Student: Which surface of the target does this binder cover?

Tutor: A helical face with exposed nonpolar side chains, and the neighbouring loops, which carry several charges. The target is the response regulatory domain of the flagellar transcriptional regulator FtcR from Brucella abortus. All structures and binding effects here are predictions, not measurements, and may be mistaken.

Student: The target sequence is: MIVVVDDRDMVTEGYSSWFGREGITTTGFTPTDFDEWVESVPEQDIMAIEAFLIGECADQHRLPARIRERCKAPVIAVNDRPSLEHTLELFQSGVDDVVRKPVHVREILARINAIR

The 70-residue minibinder starts as: RFERFLRENLRELRRLYDEYRRAYRRGPRAGEAEYRRIEREYGRDHADVVDFAYQIDAFGDYLDELLRQQ

This is the structural model for those sequences.
């Protein structure tokens, strides 16, 4: 299962639809709901997560530390045309990779596998 | 909700998708202006779906397939 975090529900649901075509289940959160969920989710459930995709949202750079407190799954930022400055900020925050908003979900899956 | 929204607005989204792509071919500023125009004229959901669609390879073919099913 892949967790997707983005302020825009049409985006998280779009990922769910598109990953579903590859046979992969996703769960989407807004950043606010994600903060609450990640602190409360049982350990056995979070250890089953294959990766976290964090989209463009308020305080995107703070989410990697939240995730790292609970598990070691890959954390990938998915951004639409990030500046160099923003990209460096994301890597400094602890993401494993920064992907320009995806060309294909199979590319995202390949990057997840390369990190694991 | 995404799938239902897409099917309910399919002709409109297909046209907006083409317009959005044409704007981005002119440059990122034109693309950003087109996002704002769609958001203003149709709403945030339309703009967000079209922006998501623009970033997905082969999404145009998917829209065309859905149109054939209607």
């Amino acid at each position: 299962m892949i967790v997707v975090v983005d302020d825009r529900d049409m985006v998280t649901e779009g990922y769910s639809s598109w990953f579903g075509r590859e046979g992969i289940t996703t769960t989407g959160f807004t950043p606010t709901d994600f903060d609450e969920w990640v602190e409360s989710v049982p350990e056995q459930d979070i250890m089953a997560i294959e990766a976290f995709l964090i989209g463009e949202c308020a305080d995107q750079h703070r989410l990697p530390a939240r995730i790292r407190e609970r598990c070691k799954a890959p954390v990938i930022a998915v951004n639409d045309r990030p500046s160099l400055e923003h990209t460096l900020e994301l890597f400094q925050s602890g993401v494993d990779d920064v992907v320009r908003k995806p060309v294909h979900v199979r590319e995202i899956l390949a990057r997840i596998n390369a990190i694991r | 909700r995404f799938e239902r929204f897409l099917r309910e607005n399919l002709r409109e989204l297909r046209r907006l998708y083409d317009e959005y792509r044409r704007a981005y071919r002119r440059g990122p500023r034109a693309g950003e202006a087109e996002y704002r125009r769609i958001e203003r004229e149709y709403g945030r959901d339309h703009a967000d779906v079209v922006d998501f669609a623009y970033q997905i390879d082969a999404f145009g073919d998917y829209l065309d397939e859905l149109l054939r099913q209607q």

What does D57Y do? The binder's loop residue D57 makes a backbone-to-backbone hydrogen bond with target V103.

Tutor: Predicted affinity is about the same, so the start remains the running best. Tyrosine keeps that bond and lies against target P102 and H104, to no evident benefit.

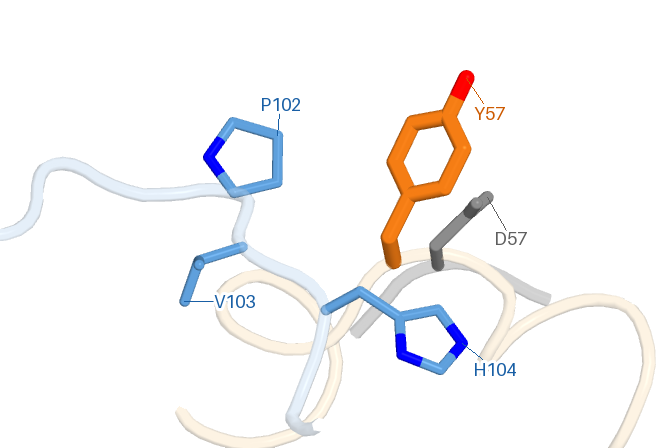
D57Y beside target P102, V103 and H104, with the old side chain gray, the new one orange and target residues blue. Dashes in these pictures mark polar contacts in a single prediction; the discussion ignores those that don't recur across predictions.

Student: And D48Y, in the binder's third helix, where the aspartate rests against target R8?

Tutor: It is predicted to bind more weakly and is dropped. The binder cannot be placed reliably, so there are no new contacts to read. Losing a negative charge near arginine may be the cost.

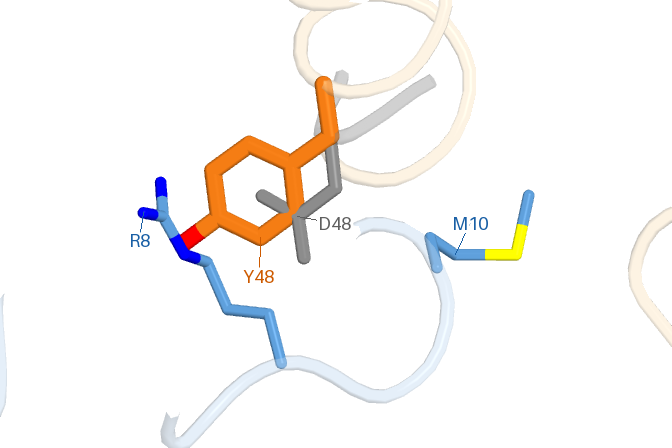
D48Y with target R8 and M10.

Student: Q55, in the same helix, touches target K101. What about Q55S?

Tutor: This variant is predicted to bind more tightly and becomes the running best. Serine still touches K101 and gains a backbone hydrogen bond with target V103. A smaller side chain probably lets the two backbones approach.

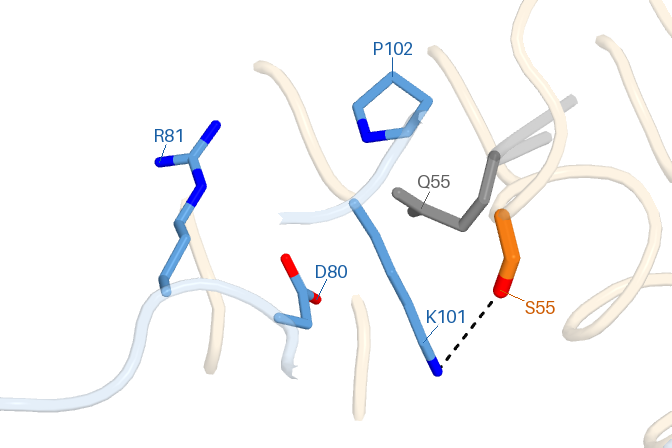
Q55S amid target D80, R81, K101 and P102.

Student: Binder D57 now touches target H104 as well as bonding to V103. How does D57N fare?

Tutor: It scores level with the running best and is not kept. Asparagine retains the backbone bond and leans on target P102 and V103 instead of H104. The charge here seems to matter little.

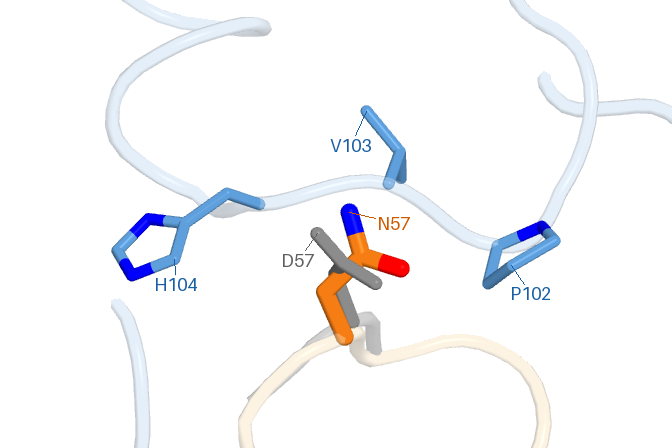
D57N near target P102, V103 and H104.

Student: What if D57Y replaces that same aspartate with S55 in place?

Tutor: Predicted affinity is higher, and the mutation is carried forward. Tyrosine has the same V103 bond and H104 contact, so the contacts don't explain the gain. Since it made no difference earlier, its value appears to depend on S55.

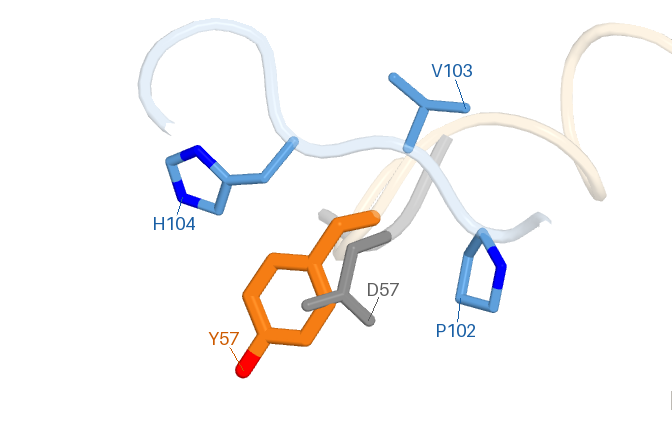
D57Y alongside target P102, V103 and H104.

Student: Back at binder D48, still against target R8, what does D48K do?

Tutor: It is predicted to impair binding severely, so D48 stays. Again no trustworthy bound structure emerges. Repulsion between lysine and R8 would explain why reversing the charge costs more than removing it.

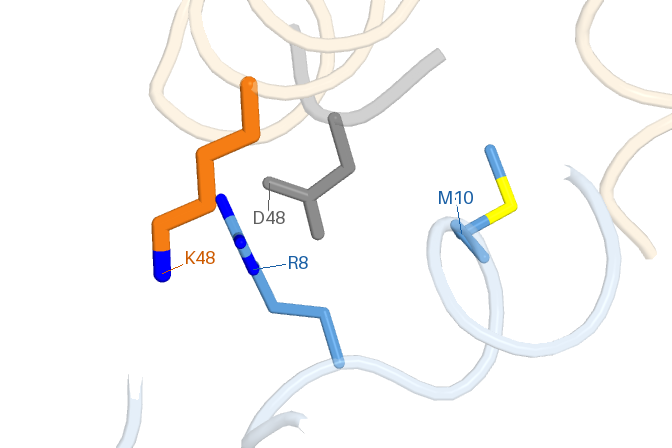
D48K with target R8 and M10.

Student: And D48E, at that same contact with R8?

Tutor: Predicted binding is essentially unchanged, and the running best stands. Glutamate touches target R8 and M10 and hydrogen-bonds to the M10 backbone. Binder Y35 gains a hydrogen bond to R8, while binder R1 loses its salt bridge to target D9. Together, these substitutions suggest that position 48 needs an acid of either length.

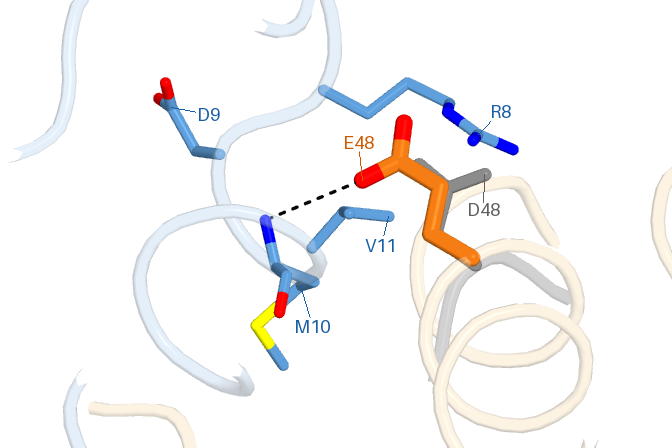
D48E among target R8, D9, M10 and V11.

Student: The binder's loop residue I56 sits against target W18. What happens with I56F?

Tutor: It is predicted to improve binding and joins the running best. Phenylalanine reaches target Y15, F19, V103 and V105 as well as W18. The larger ring probably fills a hydrophobic hollow that isoleucine only skirts, though contacts also shift elsewhere.

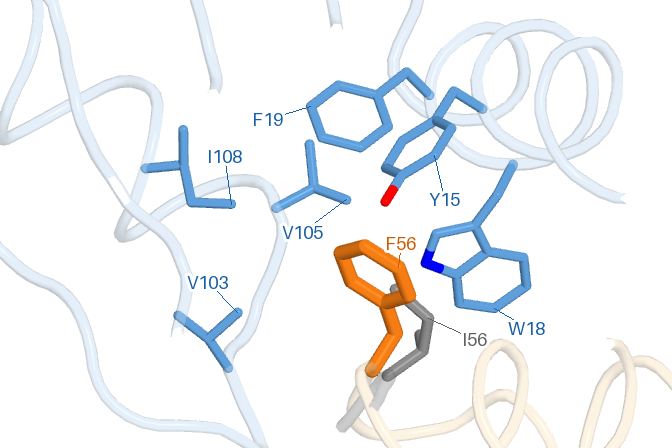
I56F with target Y15, W18, F19, V103 and V105.

Student: What about E32D, in the binder's second helix? The glutamate only grazes target R81.

Tutor: Predicted affinity hardly moves, so E32 remains. The shorter aspartate makes no lasting contact with the target, and there is probably little to lose here.

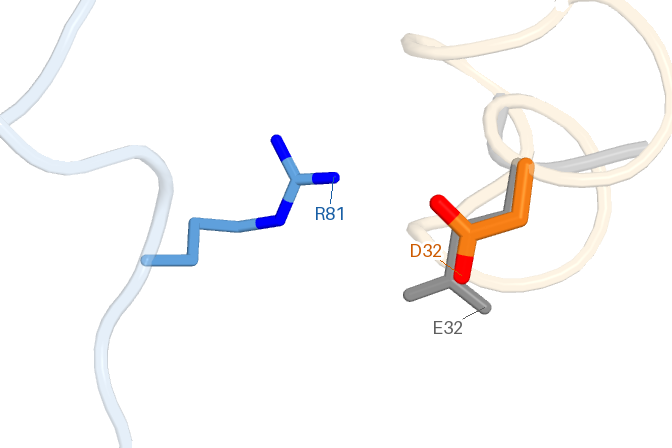
E32D and target R81.

Student: Binder S55 now hydrogen-bonds to target K101 as well as the V103 backbone. How does S55Y compare?

Tutor: It scores far below the running best and is discarded. Tyrosine keeps the backbone bond and presses against target V78, D80 and K101, but the K101 hydrogen bond goes, as does a salt bridge from binder E65 to target R21. With serine also ahead of glutamine, space here looks limited.

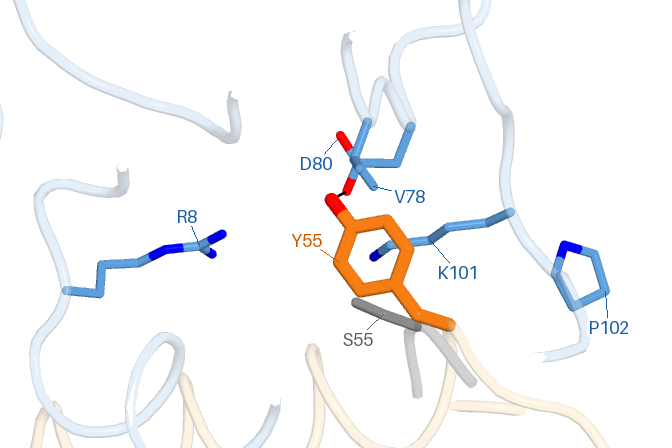
S55Y amid target V78, D80, K101 and P102.

Student: Y24, in the binder's first helix, hydrogen-bonds to target D80. What does Y24D give?

Tutor: Much the same predicted affinity, so it is not adopted. Aspartate forms a salt bridge and a backbone hydrogen bond with target R81, but sits near the negative D80. Attraction and repulsion may cancel.

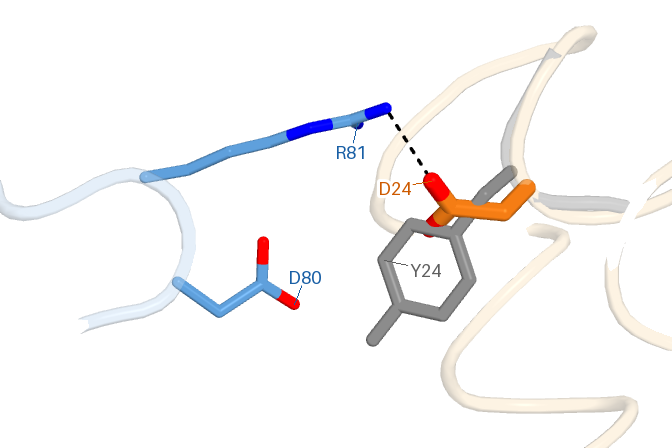
Y24D beside target D80 and R81.

Student: And D51W? This aspartate in the binder's third helix forms salt bridges with target R8 and K101, and lies near target E56.

Tutor: Predicted affinity is lower, so D51 is retained. Tryptophan lies against target R8, V11 and K101, but that packing apparently cannot replace the charge pairing.

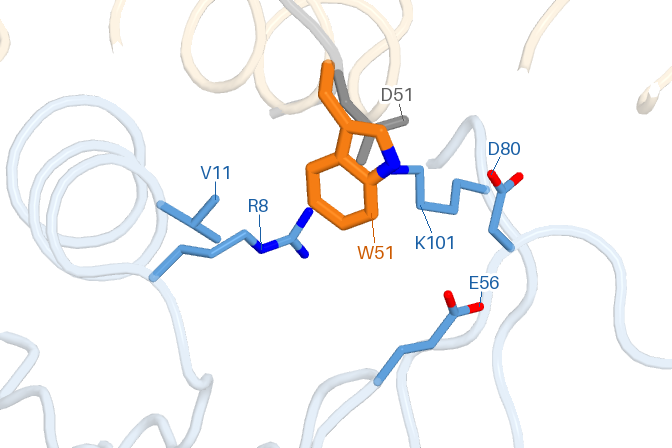
D51W with target R8, V11, E56 and K101.

Student: Returning to binder Y24 and its hydrogen bond to target D80, what about Y24K?

Tutor: That variant is predicted to bind more tightly and takes over as the running best. Lysine makes a salt bridge with D80. A positive charge likely suits this acid better than tyrosine's hydroxyl or a second acid does.

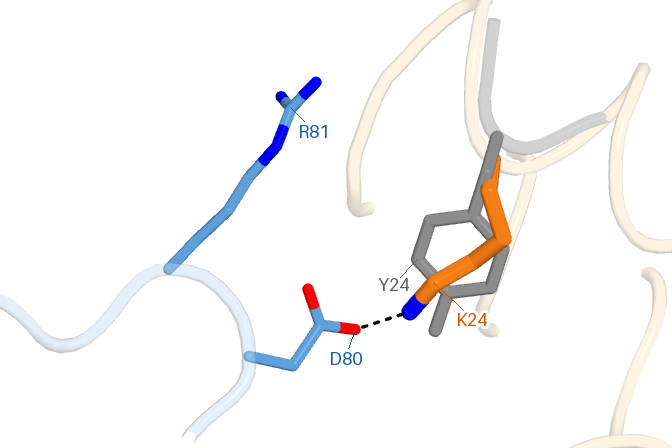
Y24K beside target D80 and R81.

Student: Y54, in the binder's third helix, rests on target P102. What follows from Y54V?

Tutor: It scores above the running best and is kept. Valine scarcely reaches P102, so local packing doesn't account for the gain. Among other shifts, binder D48 gains a salt bridge with target R8 and binder D51 is no longer near target E56. Removing the ring may let the binder settle differently.

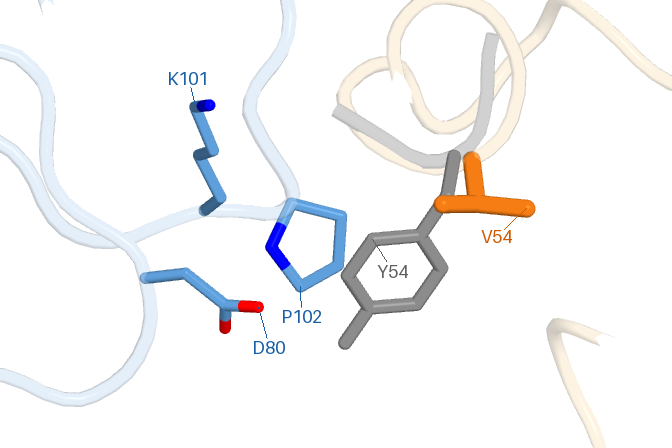
Y54V near target D80, K101 and P102.

Student: How about F59L, in the binder's fourth helix, where phenylalanine meets target W18?

Tutor: It is predicted to bind far more weakly, and F59 stays. Leucine still touches W18, but distant contacts disappear, including binder E3's packing against target S17 and binder K24's backbone hydrogen bond to target R81. A flat ring against tryptophan may help seat the whole binder.

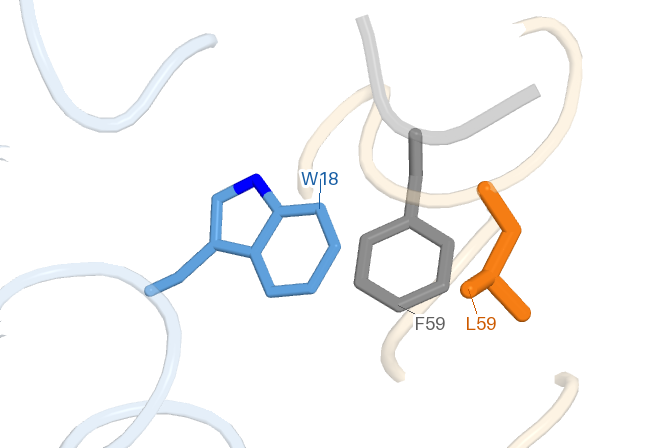
F59L and target W18.

Student: F2, in the binder's first helix, lies across target M10, E13, G14 and S17. What does F2V do?

Tutor: Predicted affinity is much lower, so the mutation is rejected. Valine reaches only M10 and E13, and the same E3 and K24 contacts vanish. Glycine has no side chain, so G14 probably leaves a dip that phenylalanine can cover and valine cannot.

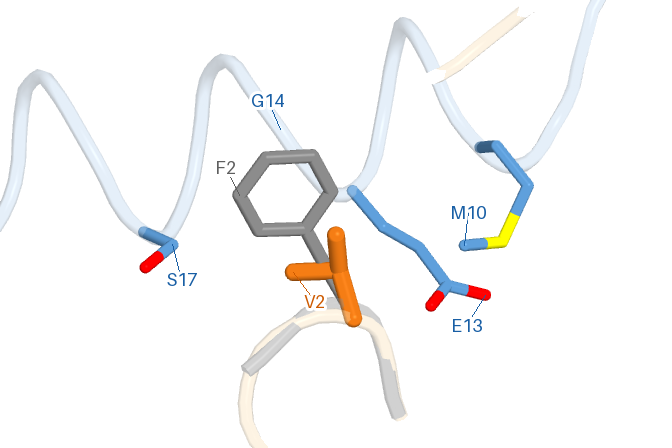
F2V with target M10, E13, G14 and S17.

Student: Which design is best overall?

Tutor: The one carrying Y24K, Y54V, Q55S, I56F and D57Y. It is predicted to bind far more tightly than the start, with a confidently modelled interface. Its sequence is: RFERFLRENLRELRRLYDEYRRAKRRGPRAGEAEYRRIEREYGRDHADVVDFAVSFYAFGDYLDELLRQQ

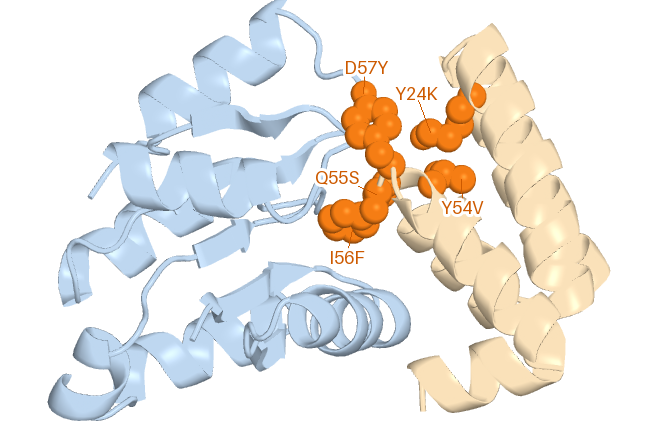
The final complex, with the target pale blue, the binder pale orange and side chains that differ from the start as orange spheres.

Student: So what does this target want from a binder?

Tutor: The predictions favor aromatic rings over its helical face: binder F2 across target G14 and S17, F56 among target Y15, W18, F19, V103 and V105, and F59 against W18. Binder F52 and Y62 also touch W18, though no variant tests them.

Along the target loop from K101 to H104, they favor valine over tyrosine at binder position 54, a small serine at 55 and, given that serine, tyrosine at 57. The backbones of 55 and 57 both bond to target V103. Around this core they favor complementary charges, with acids at binder 48 and 51 facing target R8, and lysine at 24 facing target D80.

They argue against trading the binder's rings at 2 and 59 for smaller aliphatic side chains, crowding position 55, or giving up the acids at 48 and 51, especially for a positive charge at 48.